Edits to a minibinder against fluoroacetyl-CoA thioesterase

The target is fluoroacetyl-CoA thioesterase from Nitrososphaerota.

Target sequence: MKFDIKKGAKYDRRIKVEHNQTTSFLWEGENVFSTPSMISEMEETCRLLLKEQFLKSKPDWDSVGTIVDVKHIAATPVGAEILLKAEVIETDARRILFKVSAEDRLELIGEGRHERFIINIPRFKERFYQKVKRLDNLKNPNPN

Starting binder: QKDYTIVASYTIDKDDDGNVVASFLFKAFDEDGELADYSANRVRQSPGAGRFTEEEYRQLFLFYFLDFLLFLESLD

Structure prediction before any mutation:
């Protein structure tokens, strides 16, 4: 087995809601933590769990998201602190399933499940740059 | 390298508790027309959490679509 990801492994992190992470609320003049931003922070928490606890000795390896199943429960204003928590609940080779939650200082604001797939970064970089080269050739065709 | 035909769909509904439920489904079909892989995503928002805007739906769709493409590339 290439990775030894432990079921039950946990990671948490704290963030502060920035204005660029907000969207309009139910009335004029109020902005709140957006659902896409909350999910992005939940995903990053799961990615960092893997990167910091299991992939630190494997710098060429990281992960991409494959499943999101999340509920945004409550609104949170600009400047509030959010505590994000992730826990590995299942593993299957390169597929890692997490439970994840977010809370402000008063209540749970979101929770759900997230799956990530462990990937080799240099292998992705090679494929990506081959695609860029192909797209550049299409932008400047020399048709007859 | 494999050529996939990708079919993307999304729905926006309400559940029995009044949450807005957005679902995003991506399917990849191989050259023989067989289902090779898929990604199913669900985002729920309670009435008190805010309003799902059209921009937020589009942003989530693009995030999950990109993630699915990256996942397909990693299988080789």
């Amino acid at each position: 087995m290439k990775f030894d990801i432990k079921k039950g492994a946990k990671y948490d992190r704290r963030i502060k809601v920035e204005h660029n992470q907000t969207t309009s609320f139910l009335w004029e003049g109020e902005n709140v933590f957006s659902t896409p931003s909350m999910i992005s922070e939940m995903e990053e928490t799961c990615r960092l769990l893997l990167k910091e606890q299991f992939l630190k000795s494997k710098p060429d390896w990281d992960s991409v998201g494959t499943i999101v199943d999340v509920k945004h429960i409550a609104a949170t204003p600009v400047g509030a602190e959010i505590l994000l928590k992730a826990e590995v609940i299942e593993t299957d080779a390169r597929r890692i399933l997490f439970k994840v939650s977010a809370e402000d200082r008063l209540e749970l604001i979101g929770e759900g499940r997230h799956e990530r797939f462990i990937i080799n970064i240099p292998r992705f970089k090679e494929r990506f740059y081959q695609k860029v080269k192909r797209l550049d050739n299409l932008k400047n065709p020399n048709p007859n | 390298q494999k050529d996939y035909t990708i079919v993307a769909s999304y729905t926006i509904d309400k559940d029995d508790d009044g949450n807005v439920v957005a679902s995003f489904l991506f399917k990849a079909f191989d050259e023989d027309g067989e289902l090779a892989d898929y990604s199913a995503n669900r985002v729920r928002q309670s009435p008190g959490a805010g309003r799902f805007t059209e921009e937020e739906y589009r942003q989530l769709f693009l995030f999950y679509f990109l993630d699915f493409l990256l996942f397909l590339e990693s299988l080789d």

All structures and binding outcomes here are computed predictions, and none comes from an experiment.

What does R42Q/D76G do to the starting design?

Prediction: The mutant is predicted to destabilize the complex. In the binder's third strand, Gln42 keeps the backbone hydrogen bonds to the target's Val68 and Val70 but loses Arg42's salt bridge and packing with target Asp69. That loss is the likelier cause, since the binder's last residue hardly meets the target as Asp or Gly.

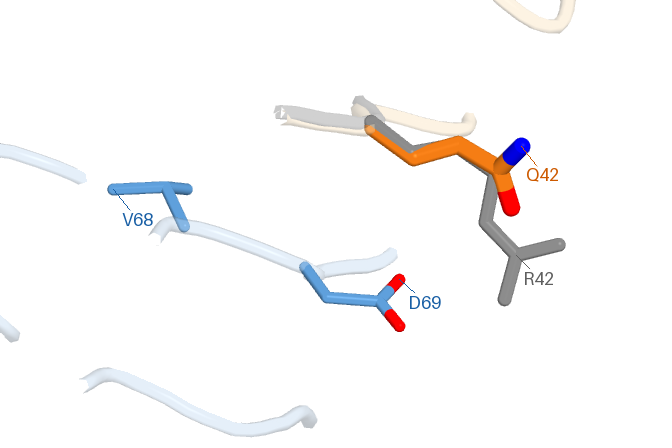
R42Q near the target's Val68 and Asp69, with the old side chain gray, the new one orange and target residues blue. These views use one predicted model apiece and draw its polar contacts as dashes; the discussion ignores those that don't recur across predictions.

How does A49G compare with the starting design?

Prediction: Predicted affinity is much lower. Ala49, in the loop after the binder's third strand, rests against the target's His72, Ile73 and Ala74. With glycine there, no reliable bound arrangement emerges. Losing the methyl group may both remove packing and loosen the loop.

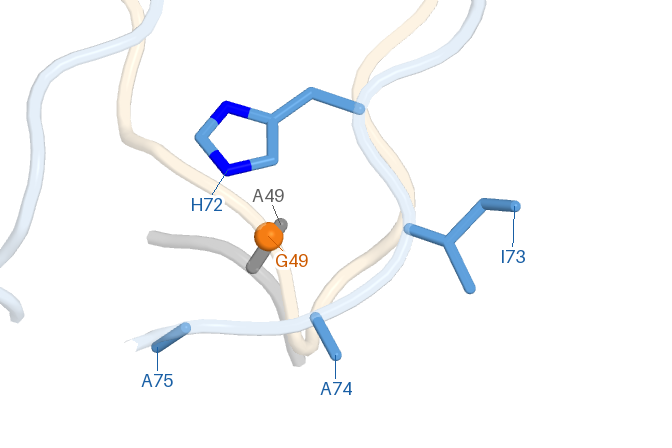
A49G beside the target's His72, Ile73, Ala74 and Ala75.

What follows from G48V/E56N?

Prediction: Predicted affinity is lower than for the starting design. Binder loop position 48 only grazes the target with either residue. In the binder's helix, Asn56 keeps Glu56's contact with target Pro36 but no longer reaches Thr23. Elsewhere, binder Arg44 gains a salt bridge to target Asp69 and binder Arg51 meets target Phe25, so the contacts do not clearly explain the decline.

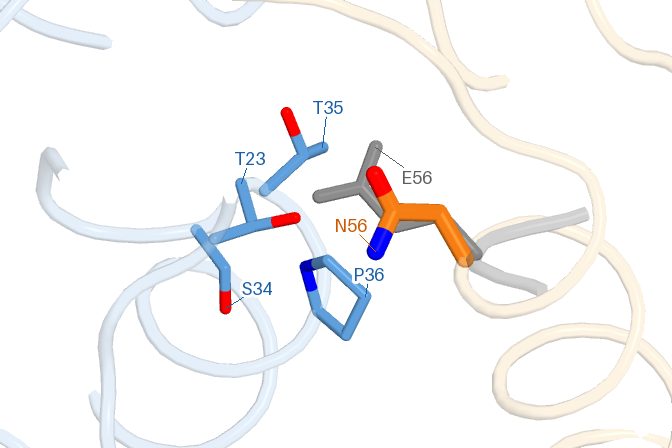
E56N with the target's Thr23, Ser34, Thr35 and Pro36.

What is the effect of F63K?

Prediction: This edit is predicted to stabilize the complex, and the mutant becomes the best design so far. Phe63, in the binder's helix, makes no lasting target contact, whereas Lys63 forms a salt bridge with the target's Glu43. A positive charge probably suits this spot, especially as the binder's own Asp67 lies near that glutamate.

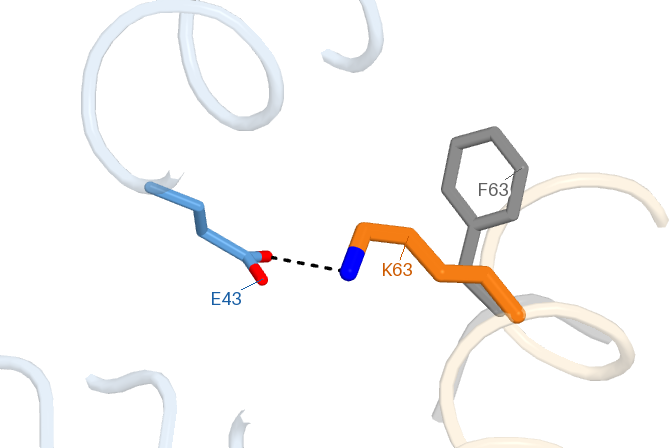
F63K and the target's Glu43.

With Lys63 in place, how does N41H/Y64F fare?

Prediction: Predicted affinity is higher, and both edits are carried forward. In the binder's strand, His41 keeps Asn41's packing and hydrogen bond with target Val68 and adds packing against Ile67. In the helix, Phe64 touches target Val68 as Tyr64 does, without the hydroxyl. Either change could suit this hydrophobic stretch, and their shares cannot be separated.

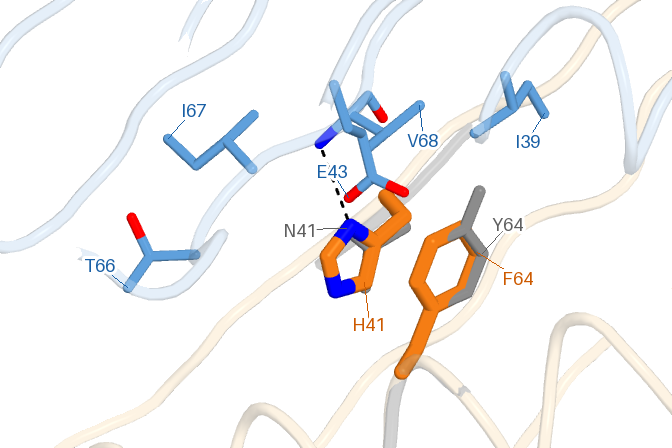
N41H/Y64F among the target's Ile39, Glu43, Thr66, Ile67 and Val68.

What happens when Q45T is made in this design?

Prediction: Predicted affinity is about the same, and the edit is not kept. At the end of the binder's strand, Thr45 hydrogen-bonds to the target's Thr35 just as Gln45 does, so a shorter polar side chain seems able to serve. New hydrogen bonds nearby bring no clear benefit.

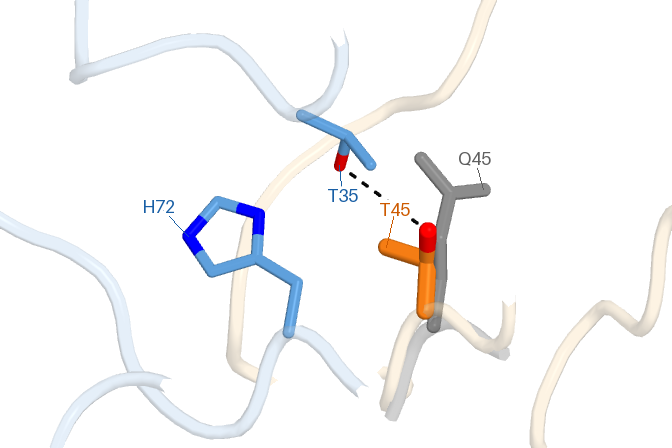
Q45T near the target's Thr35 and His72.

How does A49G/R51A compare with the best design so far?

Prediction: The pair is predicted to destabilize the complex. Binder Gly49 trades alanine's packing against target His72 and Ala74 for a backbone hydrogen bond with Ile73. In the same binder loop, Ala51 loses arginine's faint contact with the target stretch from Thr23 to Leu26. The earlier glycine result points to position 49, though Ala51 may contribute.

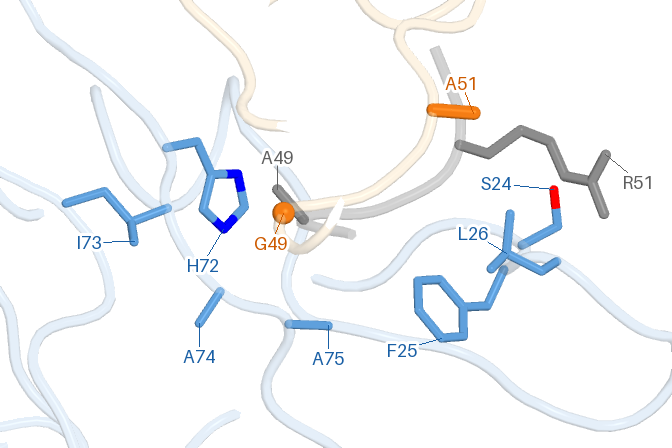
A49G/R51A with the target's Ser24 to Leu26 and His72 to Ala75.

What does R42M/Q59M do?

Prediction: Predicted affinity falls. Binder Met42 lies against target Thr35, without Arg42's salt bridge to Asp69 or its backbone bonds to Val68 and Val70. The strand appears to shift, and binder His41 and Val43 lose contacts too. Met59 in the helix sits more firmly against target Pro36 than glutamine does, but the disturbed strand pairing probably matters more.

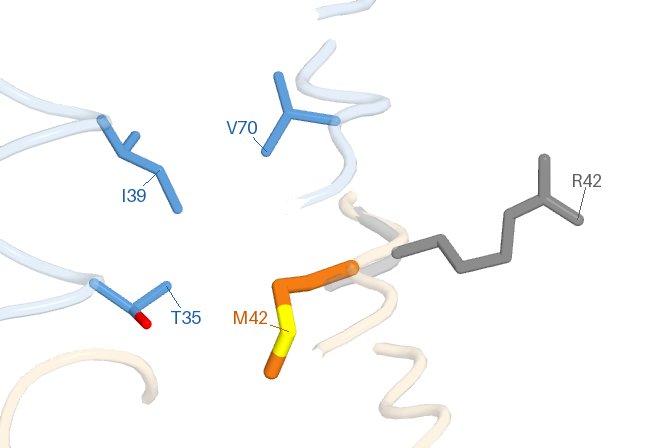
R42M with the target's Thr35, Ile39 and Val70, the old binder laid onto the new pose.

What is the outcome of A49H/F64T?

Prediction: The mutant is predicted to destabilize the complex severely. Binder His49 touches and hydrogen-bonds to target His72 but loses alanine's contact with Ala74. Binder Thr64 gives up the phenyl ring's packing against target Val68. A bulky loop residue, the missing ring, or both could be responsible.

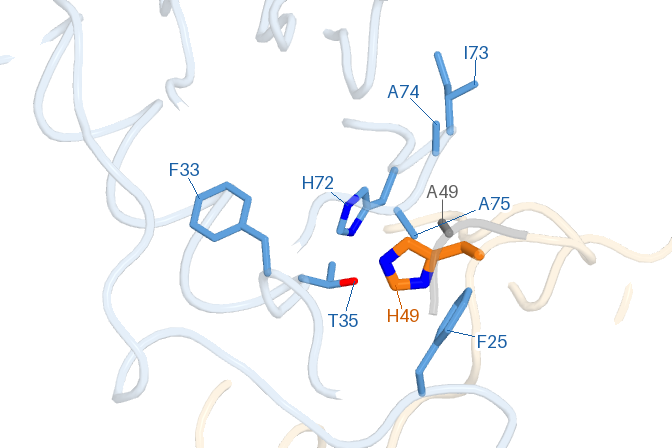
A49H amid the target's Phe25, Phe33, Thr35 and His72 to Ala75.

How does D37N/E56K fare?

Prediction: Predicted affinity hardly moves, and the best design so far stands. Asn37 in the binder's strand loses aspartate's salt bridge with target Arg95. Binder Lys56 still meets target Pro36 but not Thr23. These contacts may be dispensable, or offset by new ones from binder Arg51 to target Ser24 and Leu26.

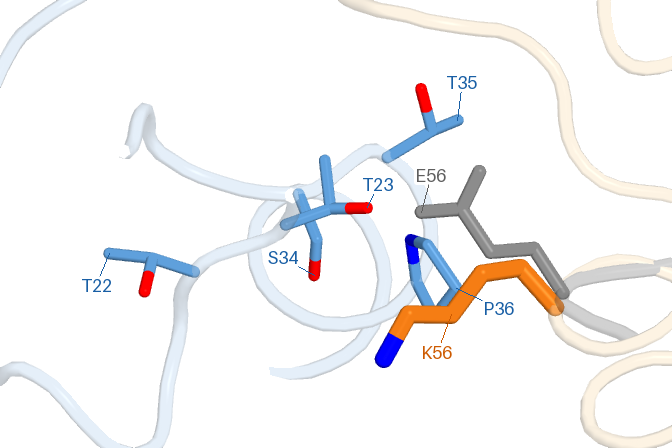
E56K near the target's Thr22, Thr23, Ser34, Thr35 and Pro36.

What comes of A49Q/L60F?

Prediction: Predicted affinity is far lower. Binder Gln49 spreads across the target from His72 to Ala75, and Phe60 in the helix adds target Thr35 to leucine's contacts with Pro36 and Ile39. The wider contact does not explain the drop. One or both larger side chains may crowd a site that is already filled.

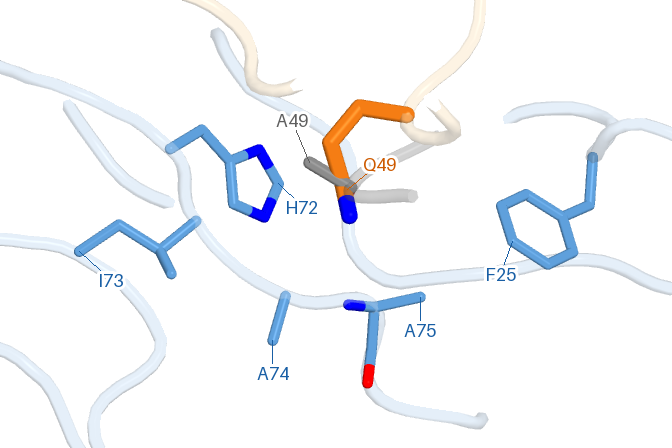
A49Q beside the target's Phe25 and His72 to Ala75.

What is the effect of N19D?

Prediction: The edit leaves the predicted stability of the complex about the same and is not kept. In the binder's second strand, Asp19 turns asparagine's glancing contact with target Lys71 into a salt bridge, while binder Leu70 loses touch with target Phe124. The charge pair may gain little over interacting with water.

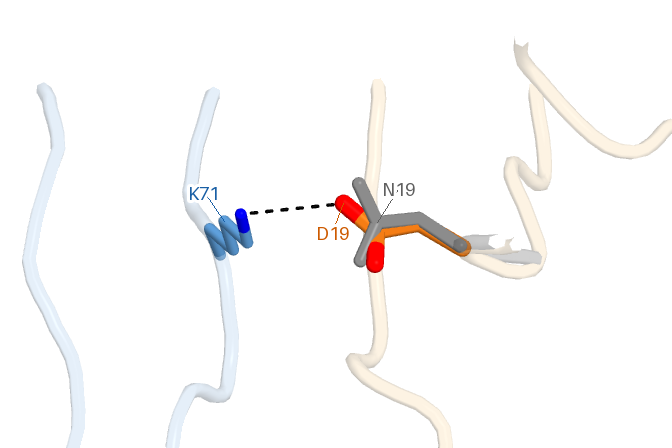
N19D and the target's Lys71.

How does A40Y/Q59N compare?

Prediction: There is no clear change in predicted affinity. Tyr40 in the binder's strand, like alanine, only skims the target's Thr66 to Val68, so its ring adds no real packing. Binder Asn59 loses a contact with target Pro36 that is marginal even for glutamine.

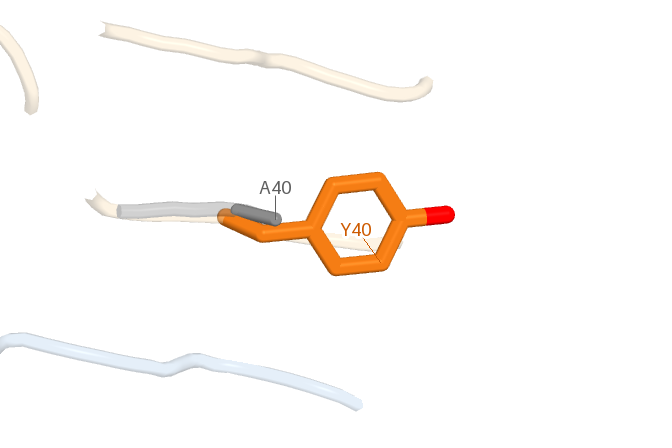
A40Y, with no target residue close enough to be drawn.

What happens with D37Q/A40Y?

Prediction: Again predicted affinity is essentially unchanged, and neither edit is retained. Binder Tyr40 remains at the fringe of the interface, and Gln37 gives up the salt bridge to target Arg95. With both amides tolerated at position 37, that bridge seems to contribute little.

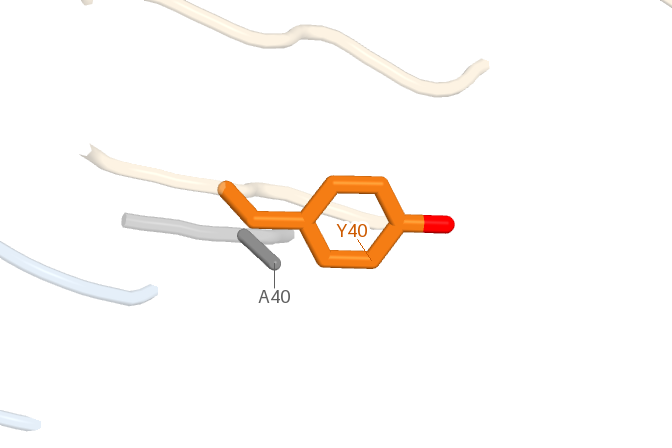
A40Y in this mutant, with no target residue near enough to show.

What does D67E do?

Prediction: Predicted affinity stays level with the best design so far. The longer side chain in the binder's helix touches target Gly65 instead of Val64, but its negative charge still sits near target Glu43. Any repulsion presumably remains.

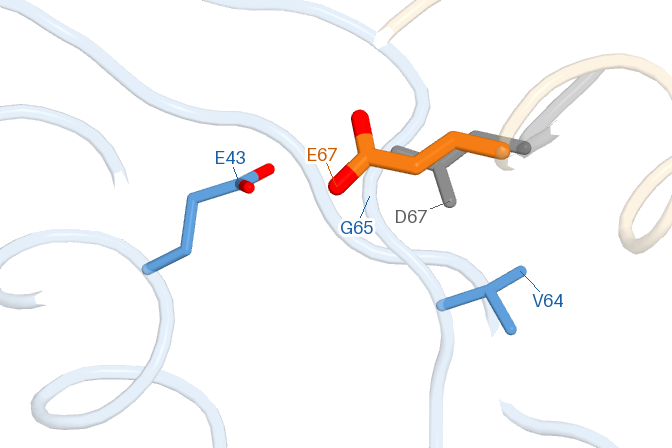
D67E with the target's Glu43, Val64 and Gly65.

How does H41Y/Q45N fare?

Prediction: This pair is predicted to destabilize the complex greatly. Binder Tyr41 extends histidine's packing to target Thr66, and its hydrogen bond goes to that residue's backbone instead of Val68's. Binder Asn45 keeps the bond to target Thr35. Since threonine is tolerated at 45, the larger ring at 41 is the likelier cause, though it is not tested alone.

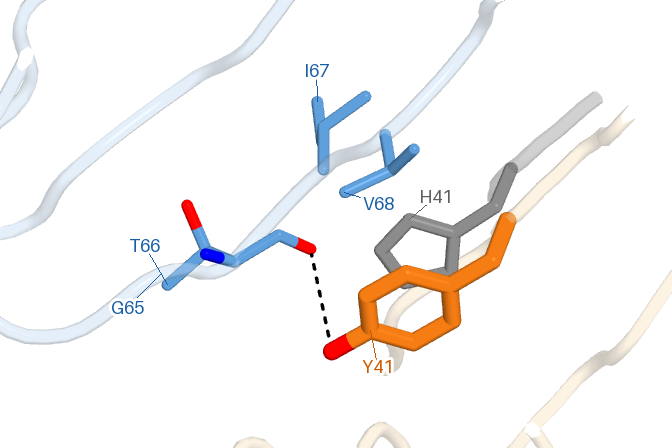
H41Y along the target's Gly65, Thr66, Ile67 and Val68.

What follows from A49V/D67N?

Prediction: The complex is predicted to be about as stable as before, and the edits are set aside. Binder Val49 keeps alanine's contacts with target His72 and Ala74 and adds Ile73, suggesting that a compact hydrophobic group fits. Binder Asn67 still touches target Val64 and removes the like charge near Glu43. The two effects could be small or could cancel.

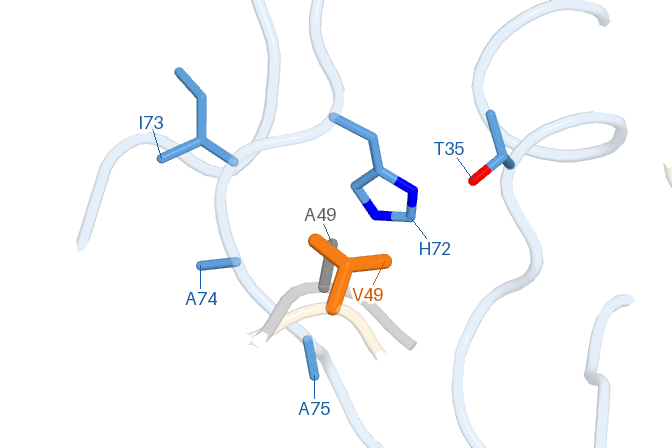
A49V with the target's Thr35 and His72 to Ala75.

What is the outcome of Q45K/G48K?

Prediction: Predicted affinity rises, making this mutant the best design so far. Binder Lys45 preserves the hydrogen bond to target Thr35. Lys48 forms a backbone hydrogen bond with target Ala75, which Gly48 only brushes. Binder Glu56 and Lys63 also gain bonds to target Thr35 and Ser40, respectively. Similar bonds appear in mutants that do not improve, so they are an incomplete explanation, and neither lysine can be credited alone.

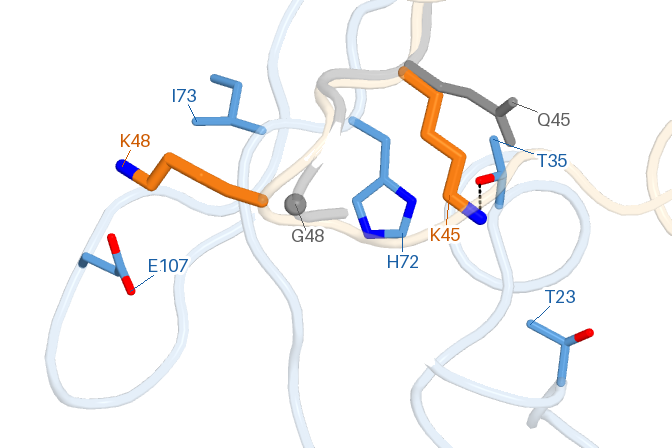
Q45K/G48K near the target's Thr23, Thr35, His72, Ile73 and Glu107.

With both lysines included, what does D76E do?

Prediction: Predicted affinity is much the same, and the edit is not kept. Either acid at the binder's C-terminus makes only slight contact with target Arg123, so the added length seems to offer nothing.

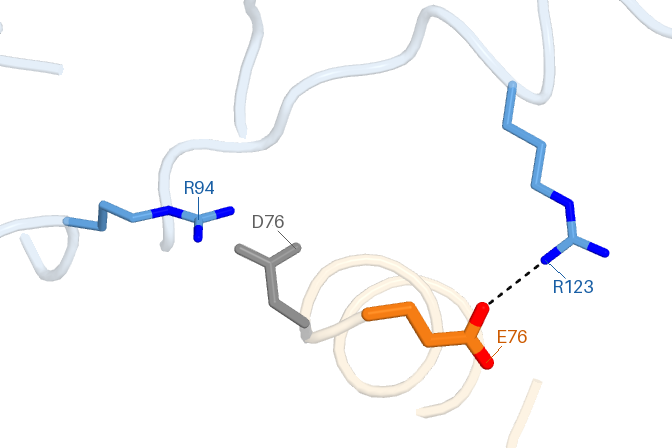
D76E with the target's Arg94 and Arg123.

The best design overall carries N41H/Q45K/G48K/F63K/Y64F. Its interface is modelled with confidence, and its predicted affinity is far higher than that of the starting design.

Final binder: QKDYTIVASYTIDKDDDGNVVASFLFKAFDEDGELADYSAHRVRKSPKAGRFTEEEYRQLFLKFFLDFLLFLESLD

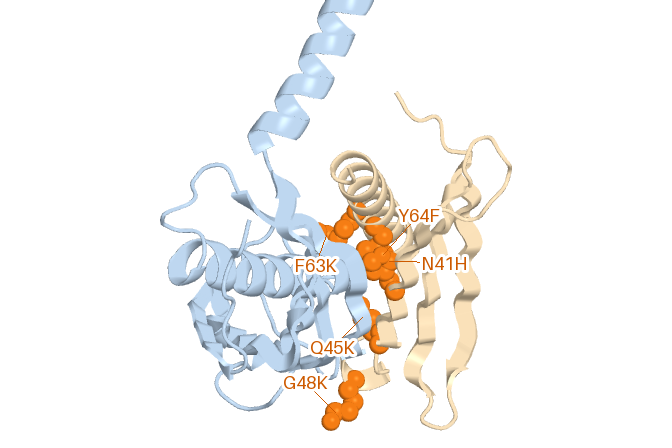
The final complex, with the target pale blue, the binder pale orange and side chains that differ from the start as orange spheres.

What does this target want from a binder? The predictions favor a strand that pairs through its backbone with the target's Val68, Val70 and His72. On that binder strand they favor histidine at 41 against target Ile67 and Val68, arginine at 42 and 44 facing Asp69, and a hydrogen-bonding side chain at 45 for Thr35. Lysine at 45 does well together with lysine at 48. The loop after the strand appears to need a compact hydrophobic residue at 49, alanine or perhaps valine, against target His72 and Ala74.

On the binder's helix, the best-isolated predicted gain is lysine at 63 opposite target Glu43. The favored design also places Glu56 by target Thr23 and Thr35, Leu60 against Pro36 and Ile39, and Phe64 against Val68. Binder Leu70, Phe71 and Leu75 cover a patch including target Val64, Phe117 and Phe124, though no edit tests them.

The predictions argue against glycine at binder position 49 and, less certainly because the edits come in pairs, against replacing Arg42, tyrosine at 41, histidine or glutamine at 49, phenylalanine at 60, threonine at 64, and G48V/E56N. The changes tried at 19, 37, 40 and 67, and D76E, offer little, so an extra salt bridge or a larger side chain does not by itself raise predicted affinity.